Q: How does a binder cover exposed hydrophobic side chains while satisfying the charges and backbone groups among them? That is the problem at this site of helices, strands and loops on a gamma-glutamylcyclotransferase family protein from Psoroptidia.

The target is: MILSRKMVDVLRKSFANNNDHHLEHLVFVYGTLKKNQPNHSVLFDRKNGQAKFVCIGQTVDRWPLVIASKYNIPYLLYKSNTGHKIKGEIYEIDNEMLKFLDEFEGHPQYYTRRQISISTNITDNDDNHQQIIKPWAYFLDKFRSEMLQLPMYDDYNSYGDHNLRYVERCDRQSGPNLNCGHTEKSEVIID

The starting minibinder, with three helices in 65 residues, is: QAAYTPKQEARALVIARYLVRKYMKKGFKEENFEEFKEQFKRIWPGYSDEQVRELFNELAELARQ

Co-folded model of the target and the binder:
Amino acid sequence: MILSRKMVDVLRKSFANNNDHHLEHLVFVYGTLKKNQPNHSVLFDRKNGQAKFVCIGQTVDRWPLVIASKYNIPYLLYKSNTGHKIKGEIYEIDNEMLKFLDEFEGHPQYYTRRQISISTNITDNDDNHQQIIKPWAYFLDKFRSEMLQLPMYDDYNSYGDHNLRYVERCDRQSGPNLNCGHTEKSEVIID
Amino acid sequence: QAAYTPKQEARALVIARYLVRKYMKKGFKEENFEEFKEQFKRIWPGYSDEQVRELFNELAELARQ
């Protein structure tokens, strides 16, 4: 017996890649791109591409999420089995948005984009319907060991009680030529 | 199991599409069926093994086009 014809037809349309703009990638955002965080609007500026919210998710493995540099930037450090299971948000995005986020995050020179195992629930808080998917996420691969001594978070909030508010790129003083938006890589990246 | 709400069904379909895309890359081969079945039934537990097999075979046929 064939499964519901409707279900098969919906899944077949996921292969239709000739003529339609598709949200072809999943991305997991854990920092300033989350809802109510300083850079969230980047996801919905159509000049950057298209994004659609899917659900909340949590990393399967533990990762260090720290706030570092003089700009209070959230970093997900590439050292597994350390820190917490990280809460975040999953978005479907198109190729334009993926390219924009790569530029926005400085991939591959600054952050490395990797697929990461994320646990999610279709019914919210129901372990019986837990699914594991592998969206993209941006990691800091090379970092100073001192960063592992910073407080580690499971759910980033720029406005949290840590008082480490994110300094937006246009608010950063970078010297006489007034180039804003640059990140001070030497504060976090090893040689 | 209880039926999904419309929002939950939309979420389930997104996850199912990415599951299917995963097996487009790995191949809809016999060695992959049990893994596919386990993941698919986490989305819709009410489908029988035979129903999931029929879907897997149909998707395999579609992938050859």
């Amino acid at each position: 017996m064939i499964l519901s014809r409707k279900m098969v037809d919906v899944l077949r349309k996921s292969f239709a890649n000739n003529n339609d703009h598709h949200l072809e990638h999943l991305v997991f955002v854990y920092g300033t791109l989350k809802k109510n965080q300083p850079n969230h609007s980047v996801l919905f500026d159509r000049k950057n591409g298209q994004a659609k919210f899917v659900c909340i998710g949590q990393t399967v493995d533990r990762w260090p999420l720290v706030i570092a540099s003089k700009y209070n930037i959230p970093y997900l450090l590439y050292k597994s089995n350390t820190g917490h299971k990280i809460k975040g948000e999953i978005y479907e995005i198109d190729n334009e948005m993926l390219k924009f986020l790569d530029e926005f995050e400085g991939h591959p020179q600054y952050y490395t984009r990797r697929q990461i195992s994320i646990s999610t629930n279709i019914t919210d808080n129901d372990d019986n319907h837990q699914q594991i998917i592998k969206p993209w996420a941006y990691f800091l691969d090379k970092f100073r060991s001192e960063m592992l001594q910073l407080p580690m978070y499971d759910d980033y909030n720029s406005y949290g009680d840590h008082n480490l508010r994110y300094v937006e790129r246009c608010d950063r003083q970078s010297g006489p030529n007034l180039n804003c938006g640059h990140t001070e890589k030497s504060e976090v990246i090893i040689d | 199991q209880a039926a999904y709400t419309p929002k939950q069904e939309a979420r389930a379909l997104v996850i199912a599409r990415y599951l299917v895309r995963k097996y487009m890359k790995k191949g809809f081969k016999e060695e992959n069926f049990e893994e596919f079945k386990e993941q698919f039934k986490r989305i819709w537990p009410g489908y029988s093994d035979e129903q999931v097999r029929e879907l897997f075979n149909e998707l395999a046929e579609l992938a050859r086009q």

A: The structures here are predicted, and every change in binding is computed from them rather than measured. Each binder mutant is compared with the reference, the best design so far.

Q: What happens with Tyr18→His and Phe56→Tyr?

A: Tyr18, in helix 1, lies against target residues 24–26 and hydrogen-bonds to the nearby backbone; Phe56, in helix 3, has no lasting contact. The mutant comes out ahead in the prediction and becomes the reference. His18 keeps the packing and trades the backbone bonds for one to the target's Glu92. That may explain the gain, though Tyr56, still off the interface, could contribute.

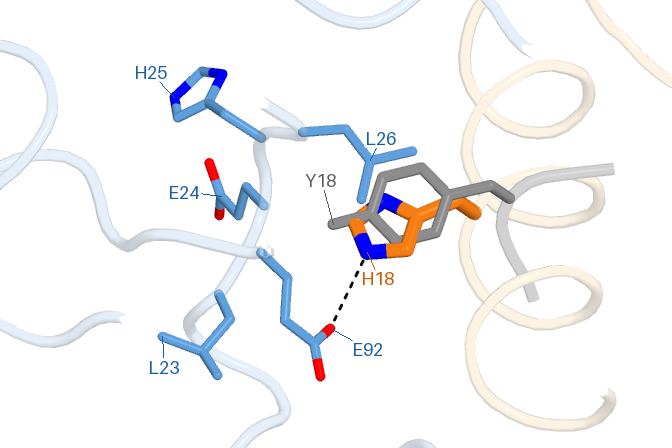
Tyr18→His beside target Glu24, His25, Leu26 and Glu92, with the old side chain gray, the new one orange and target residues blue. Only one of the repeated predictions is pictured each time, with dashes for its possible hydrogen bonds; the text counts only contacts that most of the models share.

Q: And Glu54→Thr with Leu55→Met, in helix 3?

A: Glu54 hydrogen-bonds to the target's Met1 and Ser4, and Leu55 rests on its Met7 and Val8. The prediction comes out about level, so the reference stays. Thr54 loses contact while Met55 keeps leucine's partners, suggesting those hydrogen bonds are dispensable or compensated.

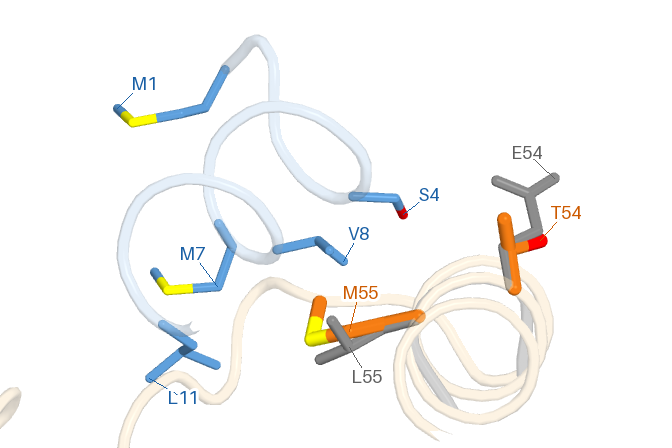
Leu55→Met and Glu54→Thr near target Met1, Ser4, Met7 and Val8.

Q: What about Gln8→Met, Ala12→Val and Gln51→Arg?

A: Gln8 and Ala12, in helix 1, meet the target loop at Ile122; Gln51, in helix 3, contacts target Leu3 and Ser4. This mutant comes out behind. Its position on the target cannot be predicted reliably, so contacts offer no explanation.

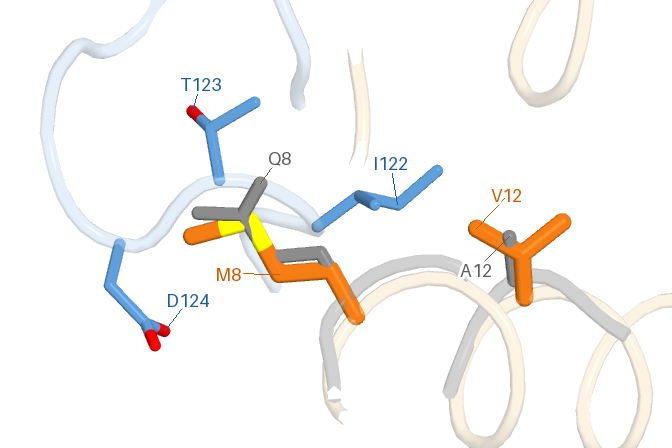
Gln8→Met and Ala12→Val by target Ile122, Thr123 and Asp124.

Q: How do Arg11→Ser and Arg17→Trp fare?

A: These helix 1 arginines form salt bridges with target Asp124 and Glu92, respectively. The prediction puts the pair behind. Ser11 keeps only a backbone bond to target Val54, while Trp17 lies on target Ser14, Phe15 and His21. Losing both charge pairs may outweigh the new packing.

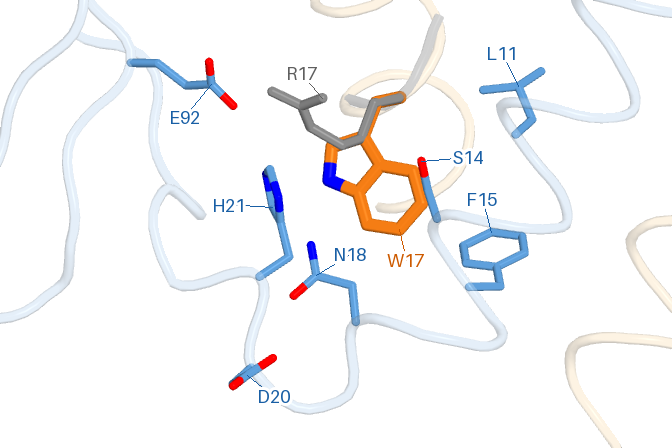
Arg17→Trp among target Ser14, Phe15, His21 and Glu92.

Q: And Arg42→Gln with Gln51→Glu?

A: Arg42, in helix 2, bonds through its backbone to target Gln131; Gln51 contacts target Leu3 and Ser4. Together the mutations come out ahead, and both are kept. Gln42 adds packing on Gln131 and a hydrogen bond to the target's Ile132 backbone, while Glu51 only grazes Ser4. Either the added contacts or the altered charge could be responsible.

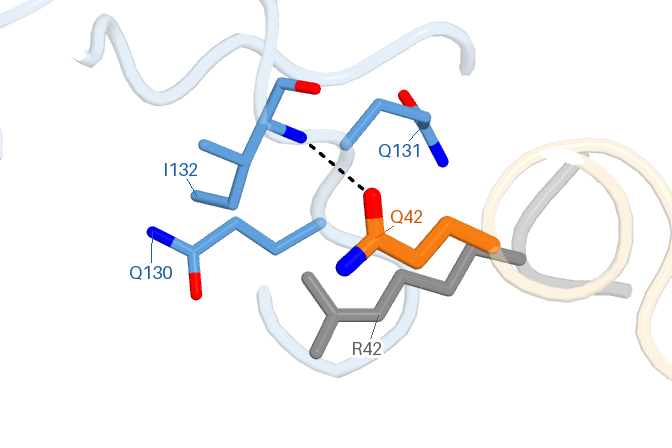
Arg42→Gln alongside target Gln130, Gln131 and Ile132.

Q: What does the reversal His18→Tyr do alone?

A: His18 lies on target residues 24–26 and bonds to Glu92. Tyrosine comes out behind in the prediction. Of those partners it keeps only Leu26, and it bonds instead to the target's Lys134 backbone. The smaller histidine ring apparently combines packing and hydrogen bonding better here.

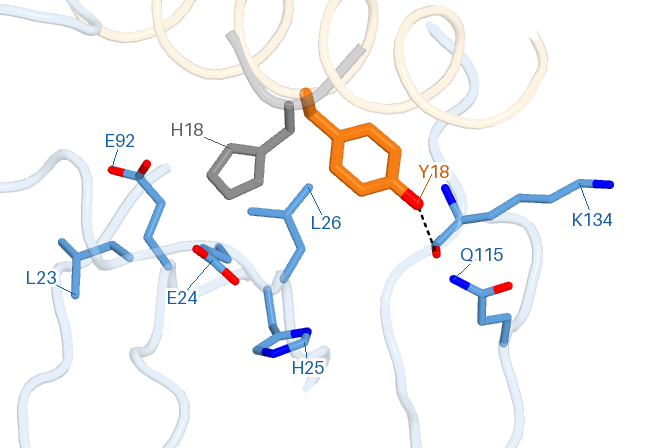
His18→Tyr with target Glu24, His25, Leu26, Glu92 and Lys134.

Q: And Arg17→Thr?

A: Arg17 touches the target's Ser14 and Phe15 and pairs with its Glu92. The mutant falls behind the reference. Thr17 merely brushes target Leu11 and Phe15, probably because a short, neutral side chain cannot span the gap that arginine crosses.

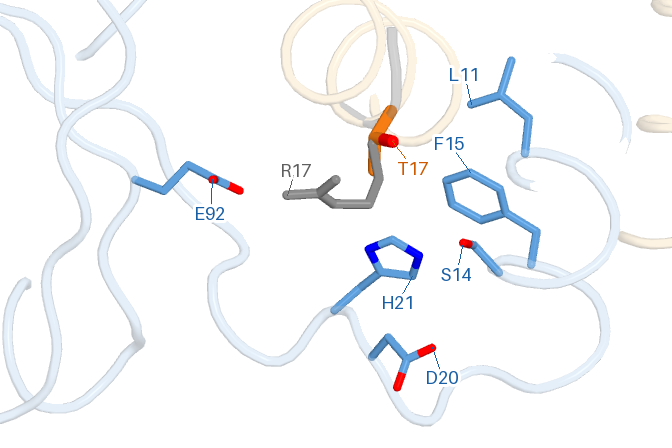
Arg17→Thr facing target Leu11, Ser14, Phe15 and Glu92.

Q: What comes of Arg11→Lys, Lys22→Gln and Leu62→Asp?

A: Arg11 packs and hydrogen-bonds around target Ile122 and pairs with Asp124. Lys22 has no regular partner, and Leu62, in helix 3, skims target Val8. In the prediction this set comes out ahead, becoming the reference. Lys11 retains just the salt bridge, Gln22 grazes target Lys134, and binder Asp62 and Glu58 both pair with target Arg12. Matching that positive charge is a plausible benefit, though no mutation is isolated.

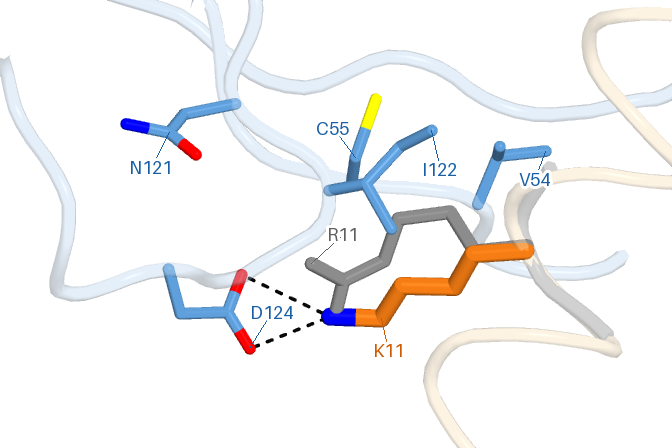
Arg11→Lys near target Cys55, Asn121, Ile122 and Asp124.

Q: How about Lys11→Arg, Glu54→Phe and Leu55→Ser?

A: On the target, Lys11 pairs with Asp124, Glu54 contacts Met1, and Leu55 covers Met7 and Val8. The combination comes out behind. Arg11 regains its backbone bonds and Phe54 lies along the target's N-terminus, but Ser55 hardly reaches the target. Uncovering that hydrophobic patch may be the cost.

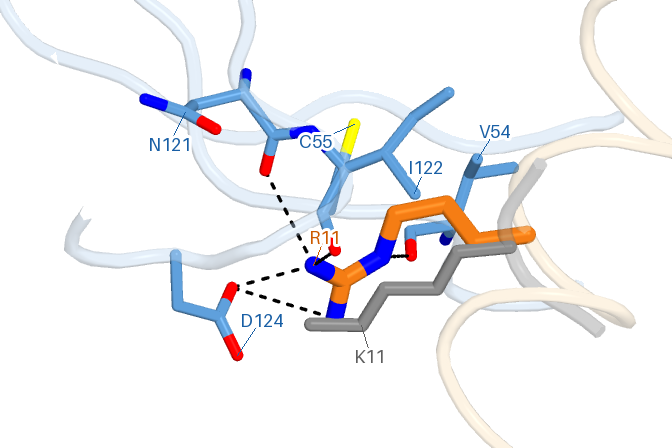
Lys11→Arg beside target Val54, Asn121, Ile122 and Asp124.

Q: And Ala2→Ile, Leu55→Ile and Glu58→Val?

A: Ala2, in the opening loop, has no stable contact. Leu55 covers target Met7 and Val8, and Glu58 pairs with target Arg5 and Arg12. The prediction places this mutant ahead, so all three carry forward. Ile2 reaches target His129, Ile55 adds target Ser4, and Val58 stays on Val8 without the salt bridges. Nonpolar packing may be worth more here than those charge pairs.

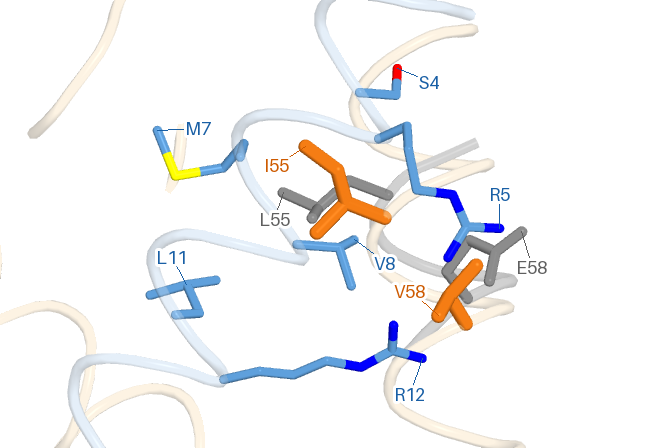
Leu55→Ile and Glu58→Val against target Ser4, Arg5, Met7, Val8 and Arg12.

Q: What follows from Lys11→Met, Ile15→Arg and His18→Asn?

A: Along helix 1, Lys11 pairs with target Asp124, Ile15 sits on target Ile122 and Ile133, and His18 bonds to target Glu92. This one comes out far behind. The binder shifts, and although Met11 and Arg15 find new contacts, the links to both acids vanish. Placing a charge against isoleucines could add to the penalty.

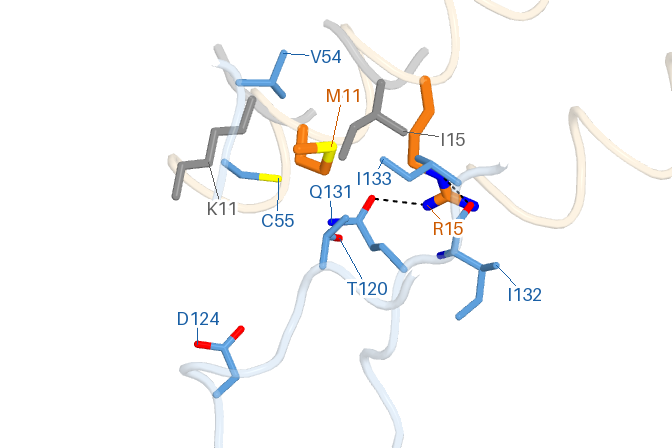
Lys11→Met and Ile15→Arg among target Val54, Asp124, Gln131 and Ile133.

Q: And Arg17→Glu with Tyr47→Phe?

A: Arg17 engages target Ser14, Phe15 and Glu92; Tyr47, in a loop, rests on target Leu3 and Met7. The pair ends up behind in the prediction. Phe47 preserves its packing, whereas Glu17 bonds to target Asn18 but loses Ser14 and Glu92, making the charge reversal the likelier cause.

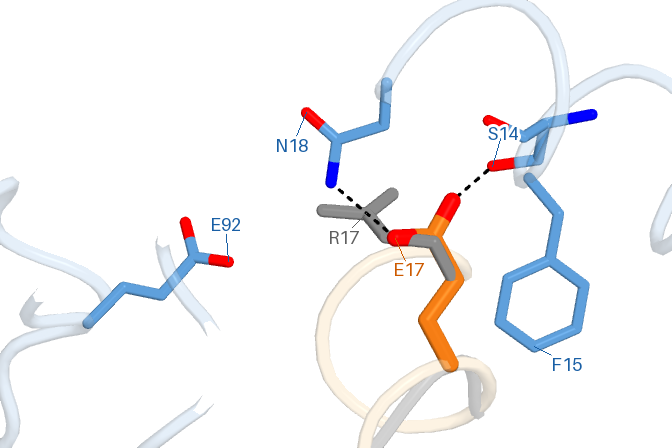
Arg17→Glu near target Ser14, Phe15, Asn18 and Glu92.

Q: What does Gln42→Gly do?

A: Gln42 packs against target Gln131 and hydrogen-bonds to it and Ile132. Glycine comes out ahead and joins the reference. It keeps only the backbone bond to Gln131, and elsewhere binder Arg17 loses its salt bridge. The contacts do not explain the gain; glycine's backbone freedom might suit this spot near the end of helix 2.

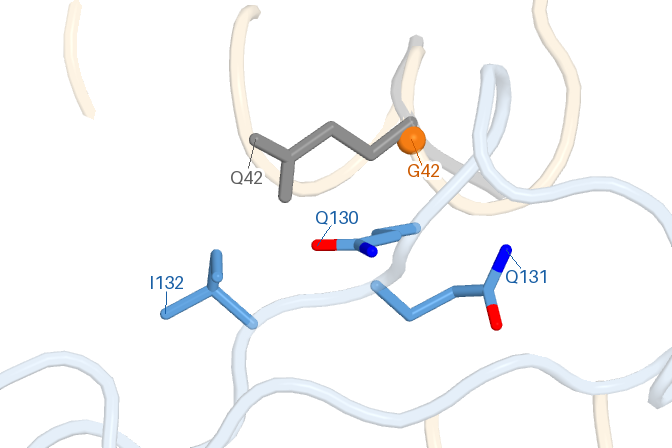
Gln42→Gly beside target Gln130, Gln131 and Ile132.

Q: How do Tyr4→Glu, Gln39→Leu and Tyr47→Phe compare?

A: Tyr4, in the opening loop, lies on target Ile122 and Thr123. Gln39 skims target Ile132 and Lys134, and Tyr47 covers target Leu3 and Met7. The mutant comes out behind. Leu39 settles on Ile132 and Phe47 keeps its partners, but Glu4 and binder Ile2 lose contact, which suggests a loosened opening loop.

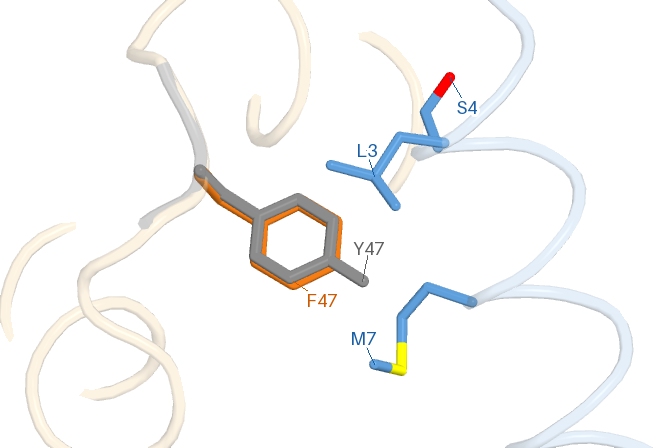
Tyr47→Phe by target Leu3, Ser4 and Met7.

Q: And Val20→Ala, Arg21→Ala and Glu35→Asp?

A: Val20 and Arg21, in helix 1, touch target Phe15 and Glu24, respectively; Glu35, in helix 2, pairs with target Lys134. The prediction leaves this mutant far behind. Ala20 still meets Phe15, but Ala21 and Asp35 lose their partners, presumably for lack of reach.

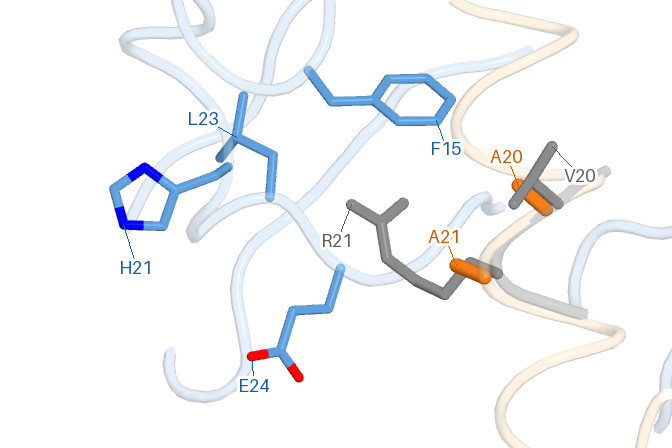
Arg21→Ala and Val20→Ala facing target Phe15, His21, Leu23 and Glu24.

Q: What about Arg17→Glu, Ile43→Phe and Glu54→Gln?

A: Arg17 contacts target Ser14, Phe15 and Asn18; Ile43, in helix 2, grazes target Ile122 and Gln131; Glu54 meets target Met1 and Ser4. These come out far behind. Phe43 gains packing, but Glu17 loses Ser14 and Gln54 loses Met1. Losing arginine fits the earlier setbacks at position 17, though the other mutations may share the blame.

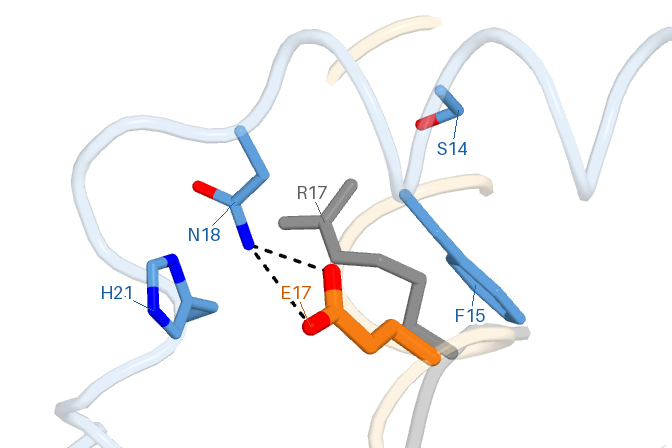
Arg17→Glu with target Ser14, Phe15, Asn18 and His21.

Q: Which design is best overall?

A: The reference that gains Gly42 comes out far ahead of the start in predicted binding, with a confidently modelled interface. It also carries Ile2, Lys11, His18, Gln22, Glu51, Ile55, Tyr56, Val58 and Asp62.

Its sequence is: QIAYTPKQEAKALVIARHLVRQYMKKGFKEENFEEFKEQFKGIWPGYSDEEVREIYNVLAEDARQ

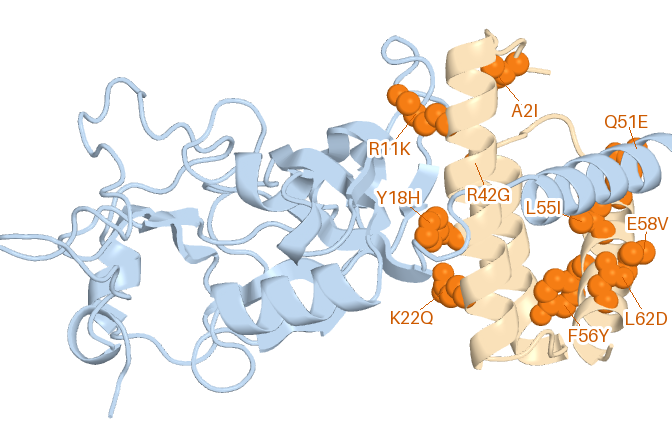
The whole final complex, with the target pale blue, the binder pale orange and side chains that differ from the start as orange spheres.

Q: So what does this target want from a binder?

A: The predictions favor histidine at binder position 18, bonding to target Glu92, a long arginine at 17 across target Ser14 and Phe15, and glycine at 42, whose backbone bonds to target Gln131. Single mutations support each choice.

Grouped mutations suggest the rest less firmly. Hydrophobic side chains are favored at binder positions 55 and 58, over target Val8, and at 4 and 15, around target Ile122. Acids at binder positions 35 and 62 complement target Lys134 and Arg12. The predictions argue against an acid at 4 or 17, a charge at 15, a small polar residue at 55, or shortening 20, 21 and 35 together.